# Antibody Fv Substitutions Against a Transposase Helix-Turn-Helix Domain Protein

The target is a transposase IS30-like HTH domain-containing protein from *Liquorilactobacillus*.

Target sequence: MTGDQSSITYSERIKIETFCELGLTNIQMAERLKRSPSTISYELSRCQPYQAELAQTTGSATQTTSH

Starting Fv, numbered sequentially along each chain: VH: EVQLQESGPSLVKPSQTLSLTCSVTGDSSTDDFWNWIRKFPGNKLEYMGYIRYGRSTHYSPSLKSRISITRDTSKNQHYLQLNSVTSEDTATYYCASTSTLYAISFQYWGQGTTLTVSS VL: DIVMTQSHKFMSTSVGHRVSITCKASQDIKLKLAWYQQKPGQSPKLLIYWLSDRYTGVPDRFTGSGSGTDFTLTISNVQSEDLADYFCQQYHKKRWTFGGGTKLEIK

A model of the two together, with the target as the first chain:
């Protein structure tokens, strides 16, 4: 499904983490993953800086974390 | 498609600085990474580092005190300098590029240039 | 550093056979694994990235698989042009590292 609303998979979270480390924009990540930019933006709000394992366990969509 | 070619000396004396050039032709995007990798005698590959658009760099920690990667966008070239070389720096040096889709996976490689460090 | 180990430095096979080249990481690298082919006298070429995604133009007889720390490049229906060194590479953490390589010989 292109641009669908399904949950971001663990595999996709690993890719997003790498894309963040490389400095991709939300639009670039959306293109790579075949997701909407709004889906990417929502996912990134789970934690900052983005970490796949933290994003998977975070109950709050918007939270700044120190690591 | 992107094409890369390494150039520079084939022999450098111990304690000197090796300097290599990678020339890039063809279409490249602003999100490309310009990488250096080397292959030692005995077939072992070692990642050395990259430079990106905007000139940010990353260097392998084992080389960080000796390595410099720079670029000249007007010439579409990037450069490797490695200071204080020893015979352990004898290797075939490759430049390589990648786009972010491939993460740090090297999409295009140069032909390689062999550099010997010897008295 | 994450050590990438290819336990077989040499492997031999025949045209039409299947061969599996293994690679082991010293810690979990998720799916951040690539495979390269280097034919004699040539530069390395990207085969596989993100564990199992084939690079453009790579025949589907090359497949990547594995999980955690254990990874395999499988070449089905081996062809004479598959004579090469094969290297795995992790890009999970900084200090990106390669396996020691496996030379595939074709009888």
């Amino acid at each position: 499904m292109t641009g669908d609303q399904s949950s971001i998979t663990y595999s996709e979270r690993i890719k997003i983490e790498t894309f963040c480390e490389l400095g991709l924009t939300n639009i670039q990540m959306a293109e790579r993953l075949k997701r909407s930019p709004s889906t990417i933006s929502y996912e990134l709000s789970r934690c900052q800086p983005y970490q796949a394992e933290l994003a998977q366990t975070t109950g709050s969509a918007t939270q700044t974390t120190s690591h | 498609e992107v094409q890369l070619q390494e150039s520079g000396p084939s022999l450098v004396k111990p304690s000197q600085t090796l300097s290599l050039t990678c020339s890039v032709t063809g279409d490249s995007s602003t999100d490309d990474f310009w990488n250096w990798i080397r292959k030692f005698p005995g077939n072992k590959l070692e990642y050395m580092g990259y430079i990106r658009y905007g000139r940010s760099t990353h260097y392998s920690p084992s080389l960080k005190s000796r390595i410099s990667i720079t670029r000249d966008t007007s010439k579409n070239q990037h450069y490797l300098q490695l200071n204080s070389v020893t015979s352990e720096d004898t290797a075939t040096y490759y430049c390589a590029s990648t786009s972010t889709l491939y993460a740090i996976s090297f999409q295009y490689w140069g032909q390689g240039t062999t550099l010997t460090v010897s008295s | 550093d994450i050590v990438m180990t290819q336990s077989h430095k040499f492997m031999s096979t025949s045209v039409g056979h299947r061969v599996s080249i293994t690679c082991k990481a010293s810690q979990d690298i998720k799916l951040k694994l690539a495979w390269y082919q280097q034919k004699p006298g040539q530069s390395p070429k990207l085969l596989i990235y993100w564990l199992s995604d084939r690079y453009t133009g790579v025949p589907d007889r090359f497949t990547g698989s594995g999980s955690g720390t254990d990874f395999t490049l499988t070449i089905s229906n081996v062809q004479s042009e598959d004579l090469a060194d094969y290297f795995c590479q992790q890009y999970h953490k900084k200090r990106w590292t390669f396996g020691g390589g496996t030379k595939l010989e074709i009888k």

All structures and binding changes described here are computational predictions, not experimental observations.

## 1. Light-chain K32H/W50S

With light-chain K32H/W50S, the design ranks far below its parent, the starting Fv. In the parent, K32 of CDR-L1 rests against target I14 and forms a salt bridge with target E17, while W50 of CDR-L2 covers target K15 and T18. The variant cannot be placed reliably on the target. Removing a positive charge and a broad aromatic surface together may be responsible, but their effects cannot be separated.

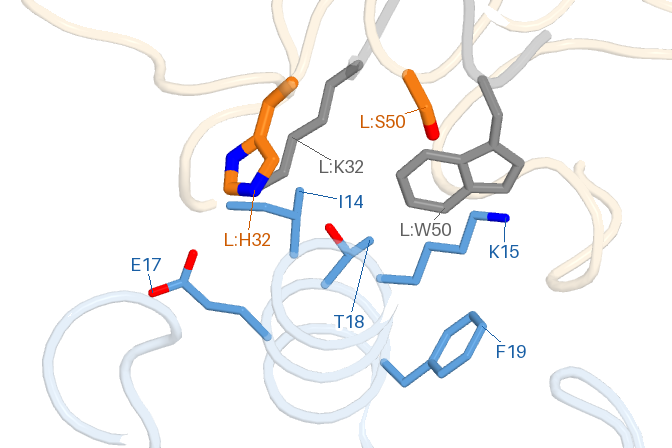
Light-chain K32H/W50S near target I14, K15, E17 and T18, with old side chains gray, new ones orange and target residues blue. Each close-up shows one of several predicted models, with close polar atoms joined by dashes; the discussion ignores those that don't recur across predictions.

## 2. Heavy-chain R52G/I104F and light-chain W50T

Combining heavy-chain R52G/I104F with light-chain W50T also gives a far inferior score. The parent holds target L22 through a hydrogen bond from R52 (CDR-H2) to its backbone and nonpolar contact from I104 (CDR-H3). Again, no dependable binding geometry emerges. Both designs so far shrink W50, which suggests, without establishing, that its ring matters.

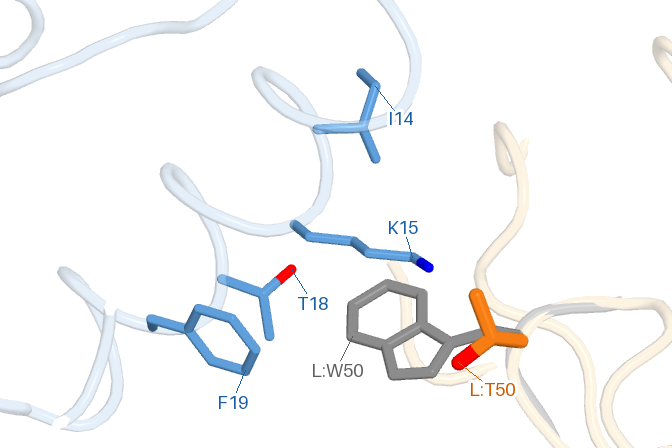
Light-chain W50T, laid onto the parent's pose, beside target I14, K15, T18 and F19.

## 3. Heavy-chain L101W and light-chain K30Y

Heavy-chain L101W with light-chain K30Y is expected to enhance affinity, and this design becomes the parent. In CDR-H3, L101 lies against target R32, whereas the larger tryptophan reaches target E31 as well. In CDR-L1, Y30 keeps the contact with target I14, gives up target Y10, and replaces the salt bridge to target E53 with a hydrogen bond. Added aromatic surface plausibly helps, though either substitution could carry the gain.

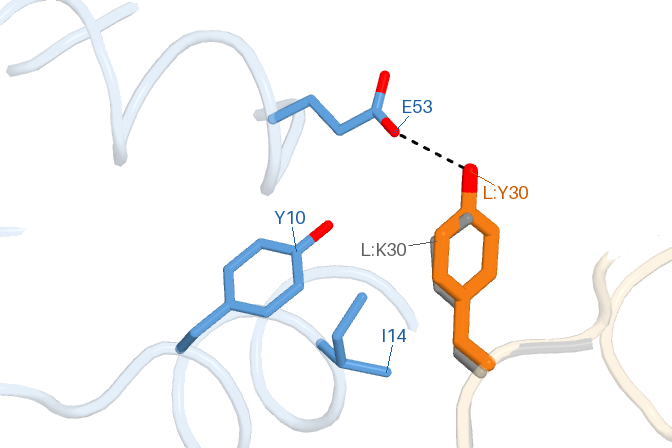
Light-chain K30Y beside target Y10, I14 and E53.

## 4. Light-chain W50D

Light-chain W50D ranks lower and is discarded. The tryptophan spans target K15 and T18, but aspartate only grazes K15. Although its charge complements lysine, this stretch of helix appears to prefer coverage by a large ring.

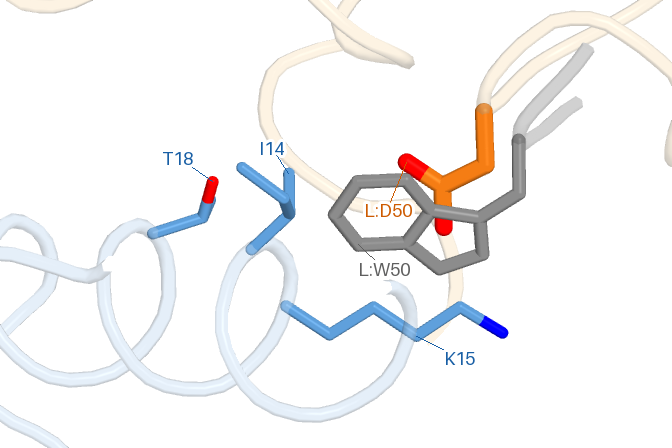
Light-chain W50D with target I14, K15 and T18.

## 5. Heavy-chain F33T

The score is essentially unchanged by heavy-chain F33T, so the parent stays. F33 in CDR-H1 rests on target L22, while threonine makes no lasting contact with the target. Light-chain K94 newly meets target E21, which may offset the loss.

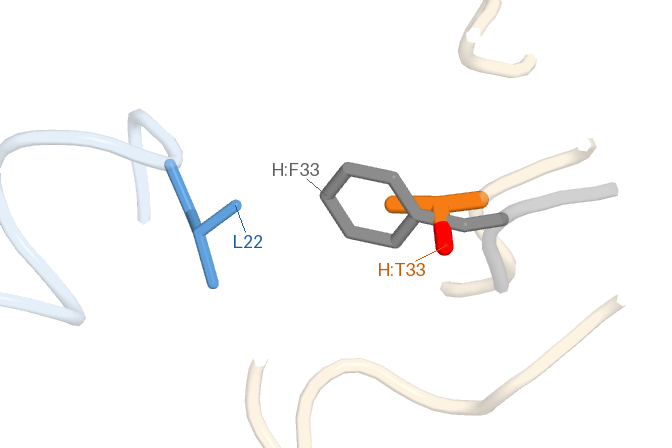
Heavy-chain F33T next to target L22.

## 6. Heavy-chain F33I and light-chain Y30F/L31W

The modelled interaction gets weaker when heavy-chain F33I accompanies light-chain Y30F/L31W. I33 still contacts target L22. F30 gains target Y10 but lacks the hydroxyl that bonds to target E53, and W31 adds Y10 to the leucine's contacts with target S11 and I14. Elsewhere, heavy-chain D31 and A103 engage target Q28 and F19, respectively, while heavy-chain W101 leaves target E31. These mixed changes identify no single cause.

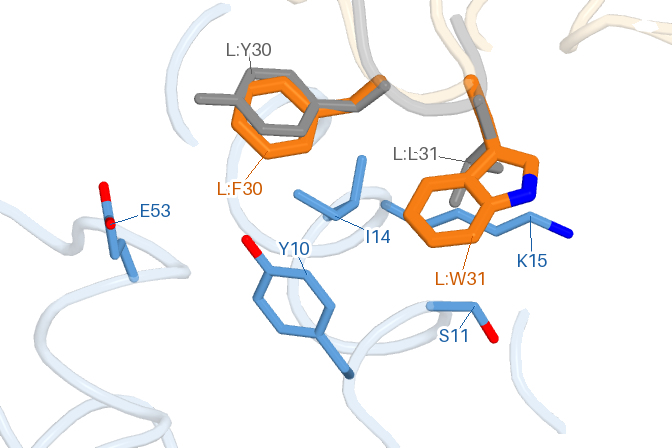
Light-chain Y30F/L31W among target Y10, S11, I14 and E53.

## 7. Light-chain K32S

Light-chain K32S ranks about level with the parent and is not retained. Serine loses the salt bridge to target E17 and only brushes target I14, and the bond from light-chain Y30 to target E53 also disappears. The contacts do not explain this tolerance, but the lysine appears dispensable in this parent.

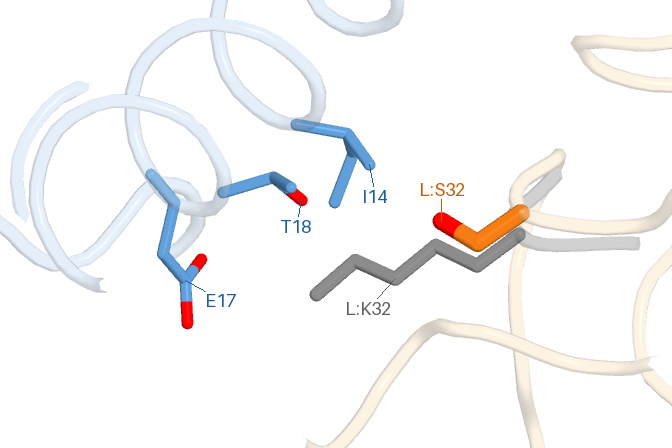
Light-chain K32S facing target I14, E17 and T18.

## 8. Heavy-chain F33V

Heavy-chain F33V is expected to reduce affinity. Valine does not maintain the phenylalanine's contact with target L22, although heavy-chain D31 gains a hydrogen bond to target Q28. Because threonine gives up the same contact without penalty, that loss alone cannot account for the result.

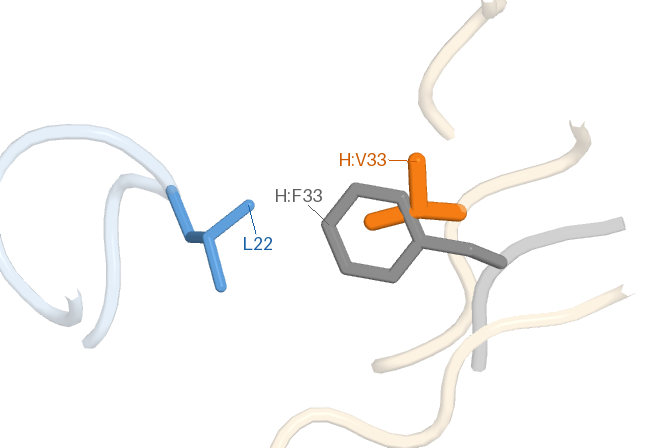
Heavy-chain F33V alongside target L22.

## 9. Heavy-chain T100Y and light-chain I29V/K32R

Heavy-chain T100Y with light-chain I29V/K32R is superior by the score and supplies the next parent. In CDR-H3, T100 contacts target L24 and hydrogen-bonds to target R32. Tyrosine keeps L24, reaches target Q28 and bonds to target E31 instead. Light-chain R32 preserves the lysine's contacts with target I14 and E17, adding hydrogen bonds to target T18 and the I14 backbone, as suits a guanidinium group with several donors. Neither residue at light-chain position 29 engages the target steadily.

Heavy-chain W101 also gains a backbone hydrogen bond with target R32. In CDR-L3, light-chain K94 bonds to the backbone of target E21 and W96 meets target L22, while light-chain Y30 releases target E53. The richer network probably explains the gain, which belongs to the substitutions jointly.

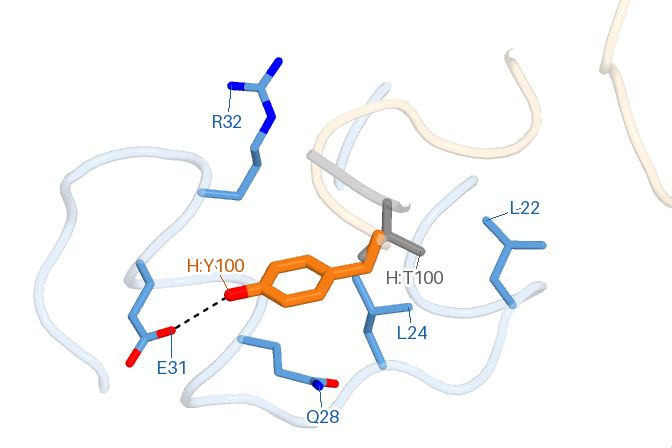
Heavy-chain T100Y with target L24, Q28, E31 and R32.

## 10. Heavy-chain F33I

On its own, heavy-chain F33I makes the modelled interaction much weaker. Isoleucine scarcely reaches target L22, and light-chain K94 and W96 lose their hold on target E21 and L22, respectively. A salt bridge does form between light-chain D53 and target K15. The phenyl ring may support neighbouring contacts in this parent, although the neutral F33T result in an earlier one argues against a universal requirement.

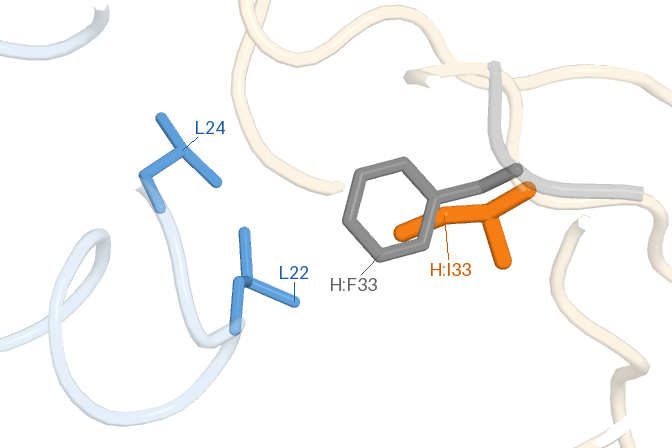
Heavy-chain F33I near target L22 and L24.

## 11. Light-chain R32Q/Y49F/K94D

A steep drop in rank follows light-chain R32Q/Y49F/K94D. Glutamine keeps contact with target I14 and T18 but loses the E17 salt bridge and the bond to the I14 backbone. Framework F49 lacks the tyrosine's marginal contact with target R32, D94 abandons target E21, and heavy-chain W101 leaves target E31. Removing positive charge near target E17 and E21 may contribute, but no substitution is isolated.

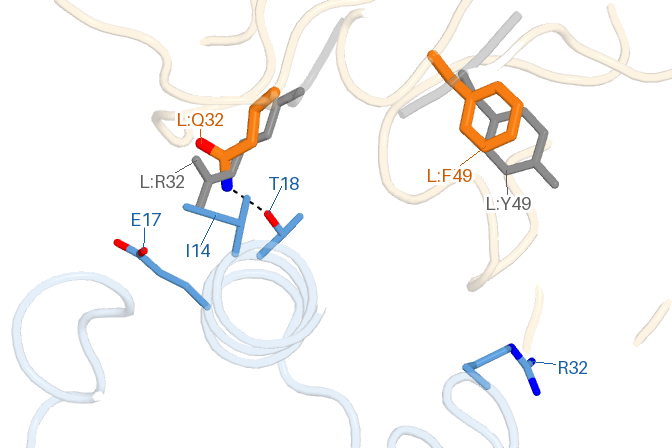
Light-chain R32Q/Y49F with target I14, E17, T18 and R32.

## 12. Heavy-chain Y50I/I104Q and light-chain Y49N

Heavy-chain Y50I/I104Q with light-chain Y49N is expected to reduce affinity sharply. In the parent, I104 sits against target L22, Y50 of CDR-H2 skims it, and Y49 skims target R32. None of the replacements keeps a stable target contact. Heavy-chain Y100 trades target Q28 and E31 for L22, and heavy-chain W101 also loses E31, while light-chain L31 and W50 gain target Y10 and I14, respectively. Polar glutamine may suit the leucine poorly, though the cause could be shared.

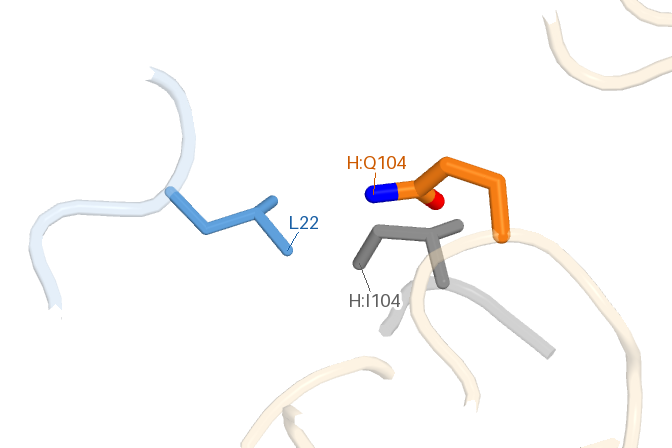
Heavy-chain I104Q beside target L22.

## 13. Light-chain K94I

The single substitution light-chain K94I is far inferior by the score. Isoleucine has no side-chain donor to replace the lysine's hydrogen bond to the target E21 backbone, and it makes no persistent contact. A new salt bridge from light-chain D53 to target K15 does not compensate. A long, positive side chain seems better suited to this acidic end of the helix.

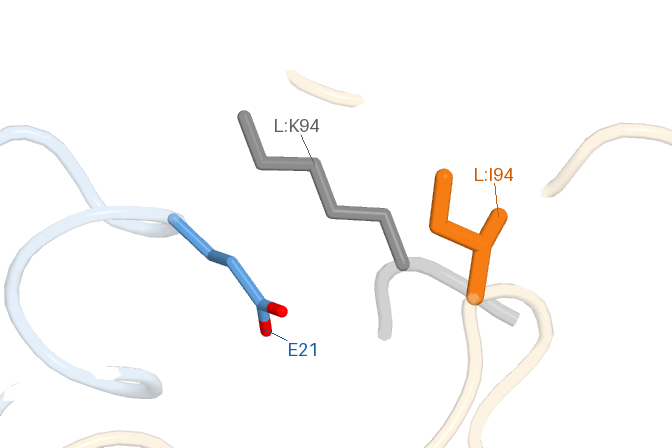
Light-chain K94I near target E21.

## 14. Heavy-chain Y102D

With heavy-chain Y102D, the modelled interaction gets stronger, and the substitution is carried forward. The CDR-H3 tyrosine has no consistent target contact, and aspartate only lightly meets target T18 and F19. Around it, heavy-chain A103 settles against target F19 and L24, and heavy-chain Y100 gains a backbone hydrogen bond with target R32 while leaving L24 and Q28. Heavy-chain W101 releases target E31. The benefit is therefore probably indirect, arising from a reseated loop.

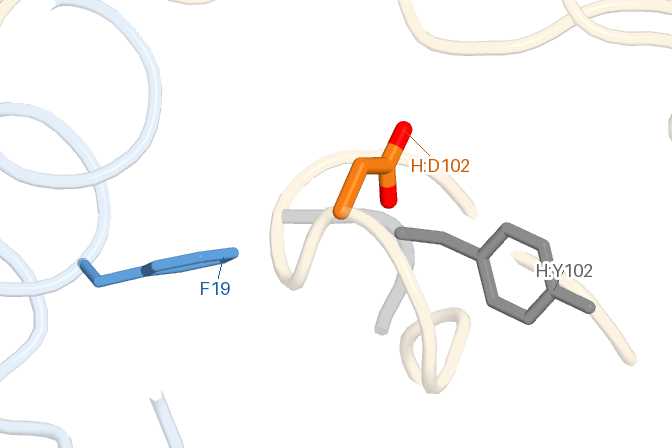
Heavy-chain Y102D next to target F19.

## 15. Light-chain R32G

Light-chain R32G ranks below the new parent. Glycine removes the arginine's contacts with target I14, E17 and T18. Light-chain Y91 also loses target T18 and E21, and heavy-chain Y100 loses target E31, although heavy-chain D32 and I104 gain target Q28 and L22, respectively. Since serine is tolerated in place of the earlier lysine, the penalty may reflect the arginine's wider network or glycine's flexibility rather than charge alone.

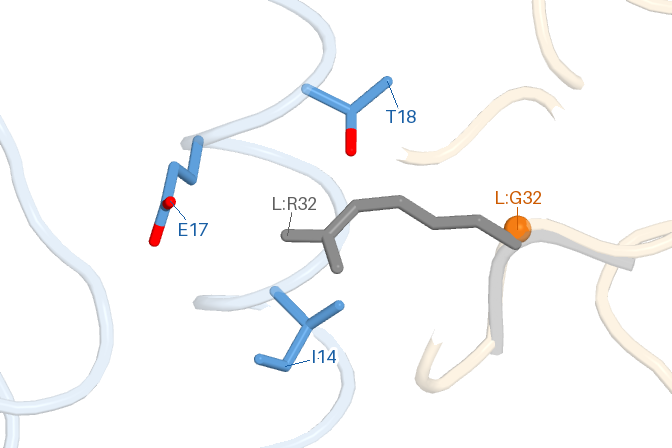
Light-chain R32G opposite target I14, E17 and T18.

## 16. Heavy-chain A103D and light-chain L31S/D53E

Predicted affinity falls with heavy-chain A103D and light-chain L31S/D53E, and the parent is kept. D103 exchanges alanine's contacts with target F19 and L24 for a salt bridge to target R32. Light-chain E53 forms another with target K15, which the shorter aspartate hardly reaches. S31, however, surrenders the leucine's contacts with target S11, I14 and K15, and neighbouring contacts shift in both directions. The new charge pairs apparently do not repay the lost nonpolar packing.

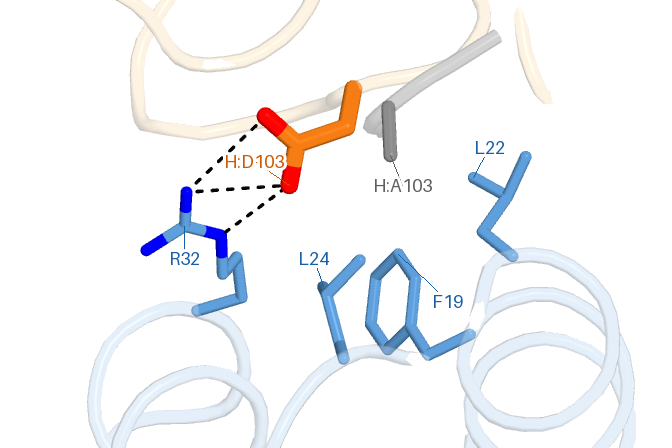
Heavy-chain A103D among target F19, L22, L24 and R32.

## The final design and the target's preferences

Design 14 is the best overall and ranks far above the starting Fv, with a confidently predicted interface. It carries heavy-chain T100Y/L101W/Y102D and light-chain I29V/K30Y/K32R.

Final sequence: VH: EVQLQESGPSLVKPSQTLSLTCSVTGDSSTDDFWNWIRKFPGNKLEYMGYIRYGRSTHYSPSLKSRISITRDTSKNQHYLQLNSVTSEDTATYYCASTSYWDAISFQYWGQGTTLTVSS VL: DIVMTQSHKFMSTSVGHRVSITCKASQDVYLRLAWYQQKPGQSPKLLIYWLSDRYTGVPDRFTGSGSGTDFTLTISNVQSEDLADYFCQQYHKKRWTFGGGTKLEIK

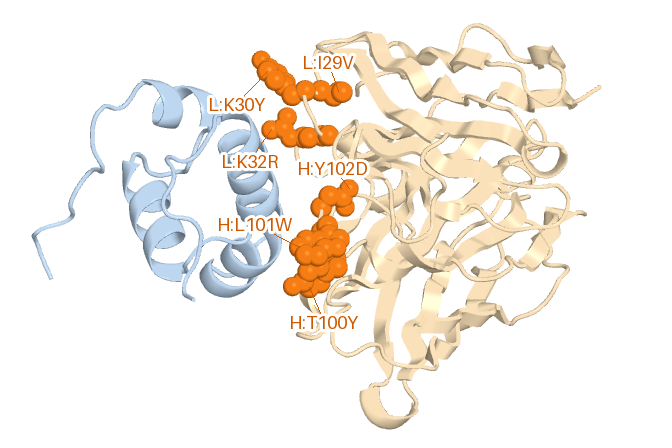
The final complex, with the target pale blue, the binder pale orange and side chains that differ from the start as orange spheres.

Along the target helix from Y10 to L22, the predictions favor broad packing combined with polar side chains that can reach its glutamates. Light-chain Y30 and L31 cover target I14 and its neighbours, and W50 supplies a large ring over target K15, T18 and F19. Light-chain R32 links target E17 and T18, Y91 bonds to target E21, and position 94 does much better with lysine than with isoleucine.

Target L22 is enclosed by heavy-chain F33 and light-chain Y91, K94 and W96, while heavy-chain R52 bonds to the backbone of target L22 and G23. In CDR-H3, the favored arrangement has aromatics at heavy-chain positions 100 and 101 toward target E31 and R32, aspartate at 102, a small nonpolar residue at 103 against target F19 and L24, and isoleucine at 104 against target T18. The support for positions 100, 101, 103 and 104 comes only from combined substitutions.

The predictions argue against shrinking light-chain W50, replacing heavy-chain F33 with valine or isoleucine, stripping the donor side chains from light-chain R32 or K94, and trading nonpolar packing for additional salt bridges.